# Editing a minibinder against a Weeksellaceae head-tail adaptor protein

The target is a head-tail adaptor protein from Weeksellaceae.

Target sequence: MLAREYNRLIEIWNKTHVPDGFGGNLPQDVFVKKIWAKITTNAGGKFIDFGIQQFVNPVVFSVRDKKNDISYTENYFIKYQGKQFFIKGINPKGLDKMELNLLCDEGKGL

Starting binder: SPEDEKEVDEFLGVLDDAGVKWLTDFIKKFIKKNPGVDFEKLSNKELKKLFIKFIKKYAKDFNKDDFKDFVEDNGLDVALFIRRIARQQ

All structures and effects on binding here are computed, not measured.

## Step 1: V14E

Were the binder to take on V14E, the predicted result would be essentially no change in binding. In helix 1, V14 rests against target N7 and makes backbone hydrogen bonds to N7 and R8. Glutamate keeps only the N7 bond and adds a salt bridge to target R4, while binder K60 loses its backbone bond to target K33. Gains and losses seem to cancel, and the starting design remains the incumbent.

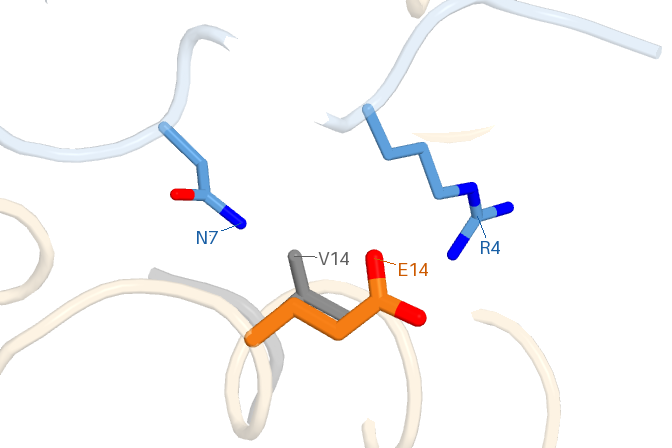
V14E beside target R4 and N7, with the old side chain gray, the new one orange and target residues blue. Throughout, dashed lines are the polar contacts of just the one model drawn; only those that persist from model to model count as bonds in the text.

## Step 2: N63D

With N63D, the binder is predicted to bind the target more tightly. This loop residue keeps its main-chain hydrogen bond with target K34 and its contact with I35, and now also lies against K33 and forms a salt bridge with it. That pairing probably outweighs the cost at target D65, where a hydrogen bond gives way to neighbouring like charges. N63D enters the incumbent.

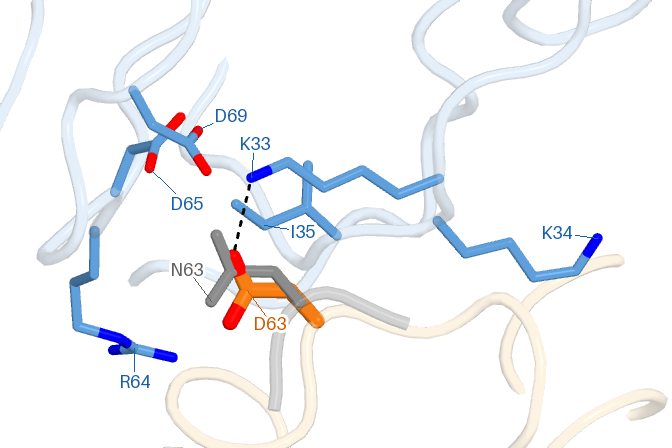
N63D among target K33, K34, I35, D65 and D69.

## Step 3: F11Q, D66E, D69E and D77V

What F11Q, D66E, D69E and D77V produce is much weaker predicted binding. In helix 4, the longer E66 still pairs with target R64 but loses the hydrogen bond to the W36 backbone. Target R4 loses its salt bridges to binder D77 and E7. Binder E69 still pairs with target K66, and position 11 stays peripheral. The losses at W36 and R4 are plausible causes, though neither is isolated, and the set is dropped.

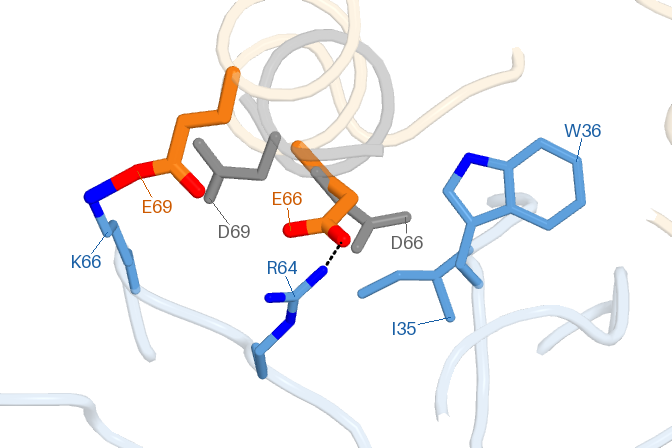
D66E and D69E with target I35, W36, R64 and K66.

## Step 4: D66Y

Were the binder to take on D66Y, we would expect a large loss of binding. D66 touches target I35 and W36, hydrogen-bonds to the W36 backbone and pairs with R64. The tyrosine variant cannot be placed reliably on the target, so we have no new contacts to read. Presumably a bulky, neutral ring cannot do the work of a compact carboxylate. D66 stays.

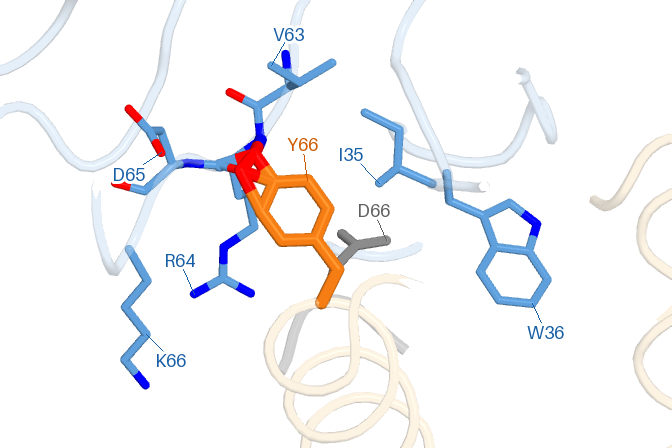
D66Y near target I35, W36 and R64.

## Step 5: E7Q, D61Y, D66K and F70E

With E7Q, D61Y, D66K and F70E, the binder is predicted to bind far less tightly. The edits remove the acids paired with target R4 and R64, alter the loop residue against F31, and take an aromatic partner from W36. No dependable complex emerges. A lysine facing target R64 looks unfavourable, but we cannot apportion the blame. The incumbent stands.

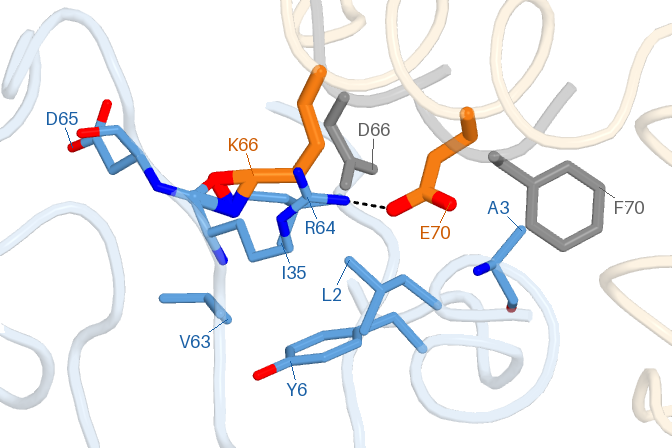
D66K and F70E with target Y6, I35 and R64.

## Step 6: A18P, D63R, F70L and D77N

What A18P, D63R, F70L and D77N produce is far weaker computed binding. In the incumbent, D63 and D77 pair with target K33 and R4, F70 leans on target W36, and A18 grazes target L9. The variant's placement is uncertain, so I can only suggest that the reversed charge repels K33, or that proline disturbs binder helix 2. None of these edits is kept.

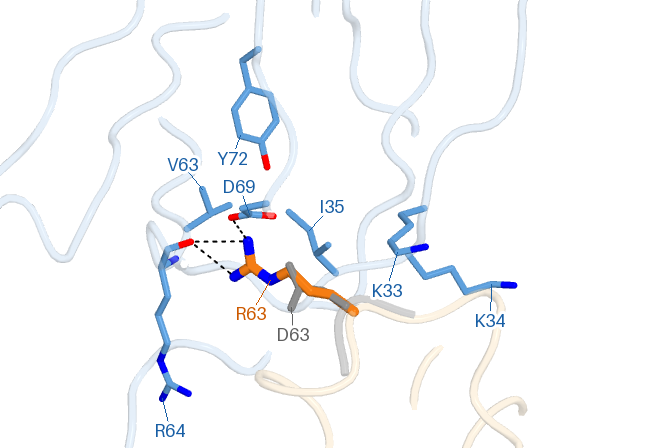
D63R near target K33, K34, I35 and D69.

## Step 7: V14A, L15V, D65L and D73H

Were the binder to adopt V14A, L15V, D65L and D73H, the predicted result would be a large loss of binding. A14 only brushes target R4 and N7, where valine packs properly, and the backbone bond to R8 goes. H73 trades a salt bridge with target R64 for contact with A3. V15 retains the leucine's partners, and L65 reaches target K66. The losses at 14 and 73 seem the likeliest causes, and the incumbent is unchanged.

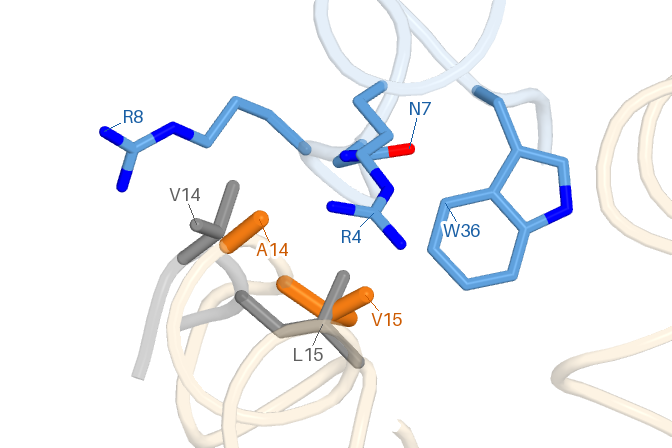
V14A and L15V with target R4, N7, R8 and W36.

## Step 8: F62W

With F62W, the modelled binder holds the target less tightly. From the binder's loop, F62 nestles against target L9, K34, I35 and W36. Tryptophan keeps all but I35, and the adjacent binder D63 now sits near target D69 instead of D65. The larger ring may fit less comfortably and shift the loop. The incumbent keeps F62.

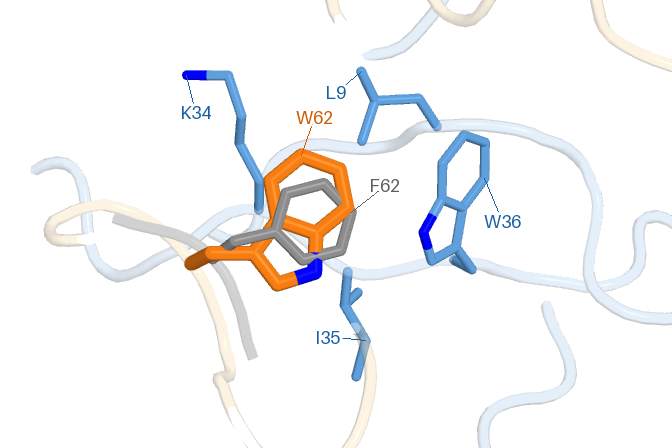
F62W with target L9, K34, I35 and W36.

## Step 9: D61E

What D61E produces is practically unaltered predicted binding. Either acid lies against target F31 and makes a main-chain hydrogen bond with K34, an interaction that should care little about side-chain length. The salt bridge from binder E7 to target R4 disappears without evident cost. The incumbent stays as it is.

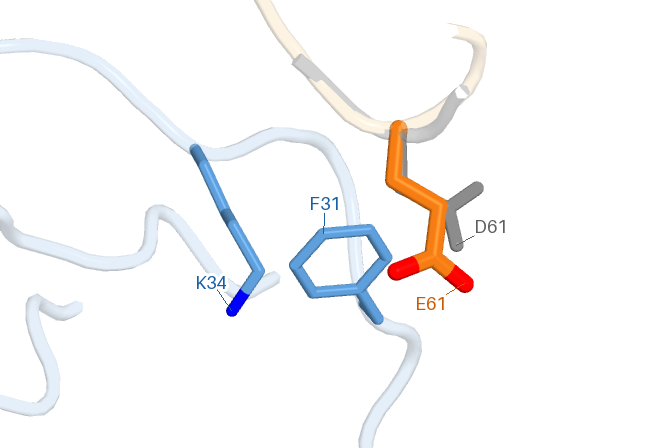
D61E beside target F31 and K34.

## Step 10: D69E

Were the binder to take on D69E, we would expect no real change in binding. This helix 4 residue gives up its salt bridge with target K66 and settles against R64 instead. Either the new contact compensates or the bridge contributes little. The edit is not carried forward.

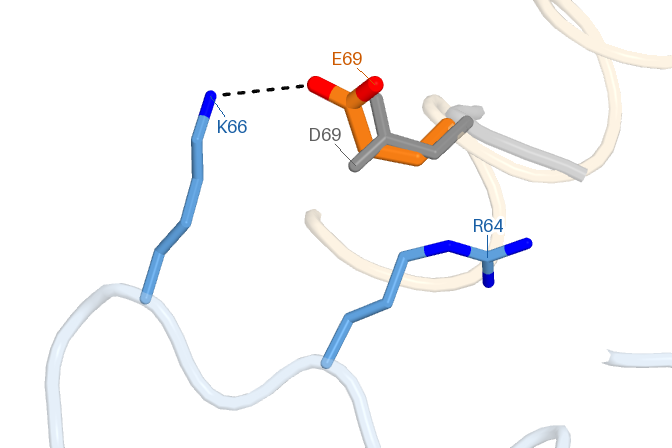
D69E with target R64 and K66.

## Step 11: G19M, F70R and D77G

With G19M, F70R and D77G, the binder is expected to bind much less tightly. G19 only skims target L9 and W36, whereas F70 sits against W36 and D77 pairs with target R4. There is no trustworthy model of the new interface. Crowding by methionine, a positive charge near target R64 and a helix loosened by glycine are all possible. The set is discarded.

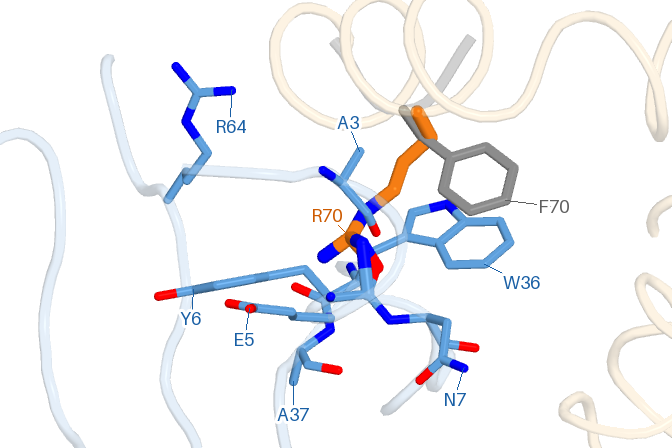
F70R near target Y6, N7, W36 and R64.

## Step 12: V14G, D61E and D63Y

What V14G, D61E and D63Y produce is tighter predicted binding. Y63 forfeits the salt bridge with target K33 but keeps the K34 main-chain bond and extends its packing from K33 and I35 to I12 and I70. It also removes the like charge beside target D65. G14 retains only the backbone bond to target R8, while E61 adds packing against target K34. Elsewhere, binder K60 bonds to target K33 again and binder F67 meets target W36. I suspect the ring suits those isoleucines, though this step cannot separate the edits. All three enter the incumbent.

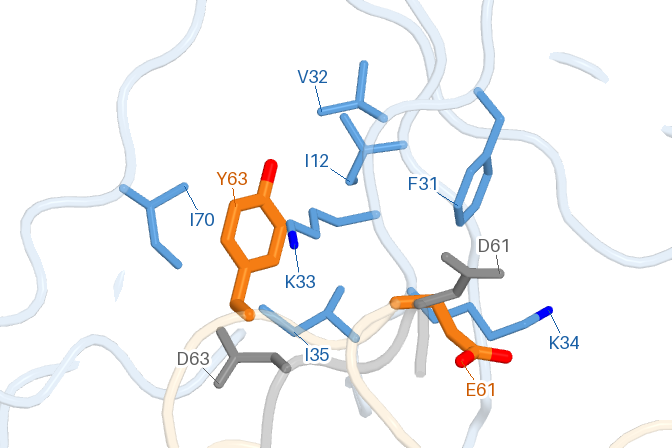
D63Y and D61E with target I12, F31, K33, K34, I35 and I70.

## Step 13: Y63D

Were the binder to revert through Y63D, the predicted result would be a loss of binding. Aspartate recovers the salt bridge with target K33, but leaves I12 and I70 and sits near the like charge of target D69. Binder L15, D16 and K60 lose contacts too. This single edit shows that tyrosine is preferred in this background, probably for its broader hydrophobic contact and lack of repulsion. The incumbent keeps Y63.

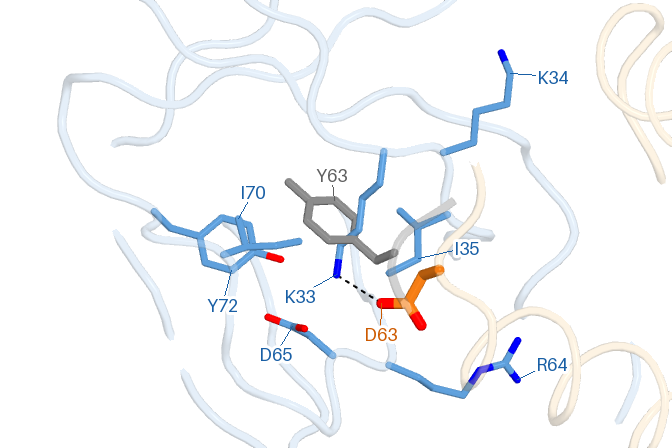
Y63D among target K33, K34, I35 and I70.

## Step 14: F70H, D73N, N74M and L76F

With F70H, D73N, N74M and L76F, the binder is predicted to bind far less tightly. H70 still touches target W36, exchanges N7 for Y6 and hydrogen-bonds to the Y6 backbone. Neutral N73 loses the salt bridge to target R64, against which binder D69 also stops packing. Neither M74 nor F76 finds a lasting partner. A looser hold on R64 and a more polar ring beside W36 may both contribute, and the edits are dropped.

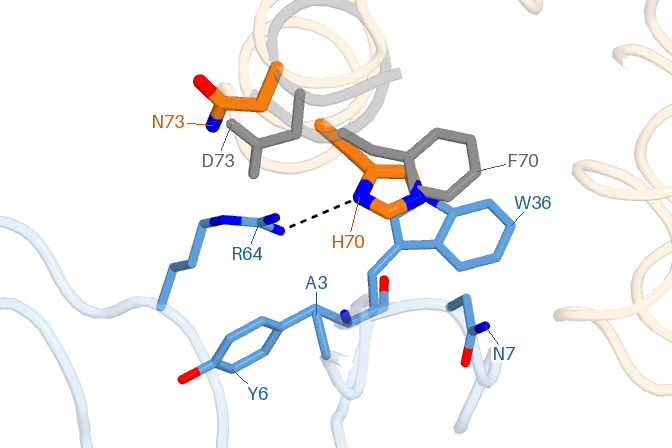
F70H and D73N with target Y6, N7, W36 and R64.

## Step 15: D16P, E61Q, D65L and F70H

What D16P, E61Q, D65L and F70H produce is much weaker computed binding. The incumbent's D16 hydrogen-bonds to target Y80, its E61 lies along target F31 and K34, and its F70 meets target N7 and W36; binder D65 is marginal. The variant has no convincing docked arrangement, so contacts cannot settle the cause. Proline may strain the loop, and histidine may be too polar. The incumbent holds.

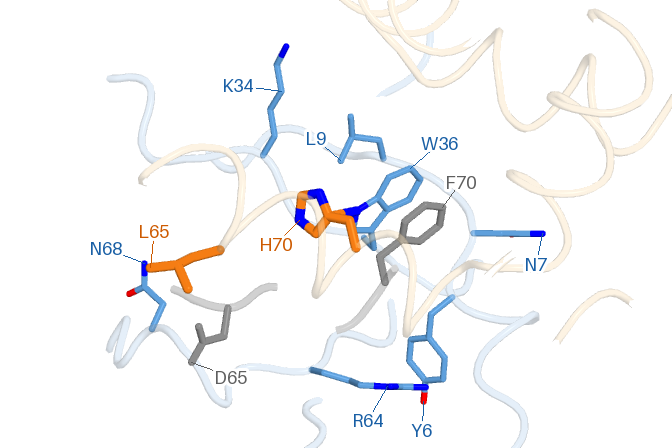
F70H and D65L near target N7, W36, R64 and N68.

## Step 16: G14V, D16N, F62I and Y63D

Were the binder to take on G14V, D16N, F62I and Y63D, the predicted result would be an improvement in binding. V14 restores packing against target N7, and N16 leaves target Y80 to lie along R8 and hydrogen-bond to the L9 backbone. I62 touches only target K34, while D63 again trades target I12 and I70 for the K33 salt bridge. Binder L15, K60 and E61 also shed contacts. Since Y63D alone is unfavourable, the other edits together appear to more than repay it, perhaps through the hold on target N7 to L9, but none can be credited individually. This variant becomes the incumbent.

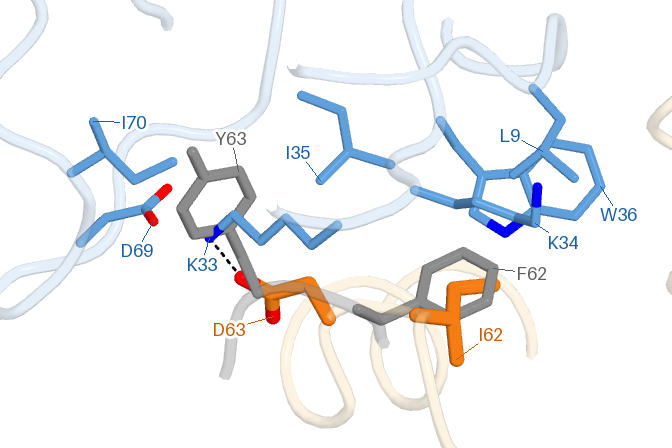
Y63D and F62I with target L9, K33, K34, I35, W36 and I70.

## Step 17: E61D, D69E and D73E

With E61D, D69E and D73E, the binder is predicted to bind about as tightly. D61 preserves the contacts with target F31 and K34. E69 stays against target R64 but loses the K66 bridge, and E73 keeps its bridge to R64 while reaching target A3. Every charge is conserved, which may explain the tolerance. The incumbent is retained.

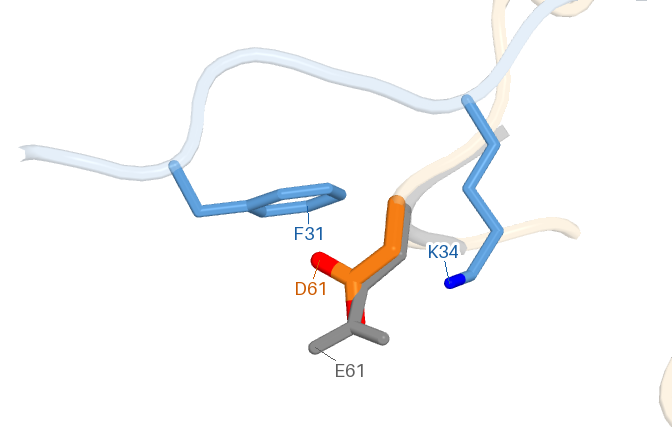
E61D beside target F31 and K34.

## The final design

The best design overall comes from step 16. It differs from the start by D16N, D61E, F62I and N63D, and its predicted binding is far better.

Final binder: SPEDEKEVDEFLGVLNDAGVKWLTDFIKKFIKKNPGVDFEKLSNKELKKLFIKFIKKYAKEIDKDDFKDFVEDNGLDVALFIRRIARQQ

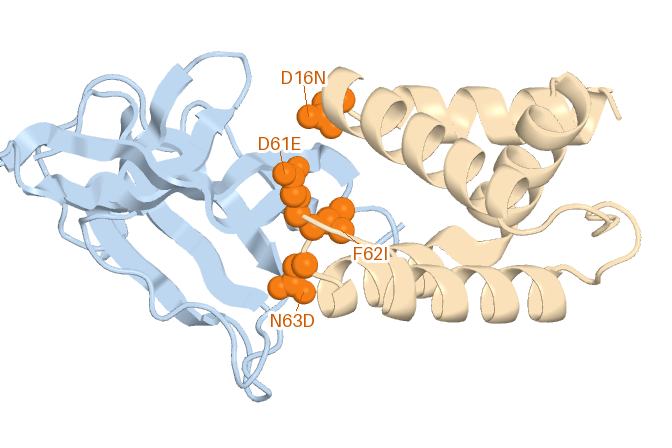
The final complex, with the target pale blue, the binder pale orange and side chains that differ from the start as orange spheres.

## What this target wants

The predictions favour a binder that hydrogen-bonds to the target's strand backbone, covers W36 and offers acids to the surrounding basic residues. In binder helix 4, that means aspartate at 66 for target R64 and the W36 backbone, phenylalanine at 70 against W36, either acid at 73 for R64, and aspartate at 77 for target R4. Only 66 is tested alone, so the others rest on combined edits. Position 69 accepts either acid.

In the binder's loop, positions 61 and 63 should keep their main-chain bonds to target K34. Either acid serves at 61. At 63, aspartate paired with target K33 is favoured over asparagine, and tyrosine against the target's isoleucines over aspartate where they are compared directly. Position 62 takes phenylalanine or, alongside other edits, isoleucine. Binder V14 and N16 suit target N7 to L9, although 14 tolerates other residues.

The predictions argue against tyrosine at 66 and tryptophan at 62 and, less directly, against replacing F70, neutralising 73 or 77, or putting positive charges at 63, 66 or 70.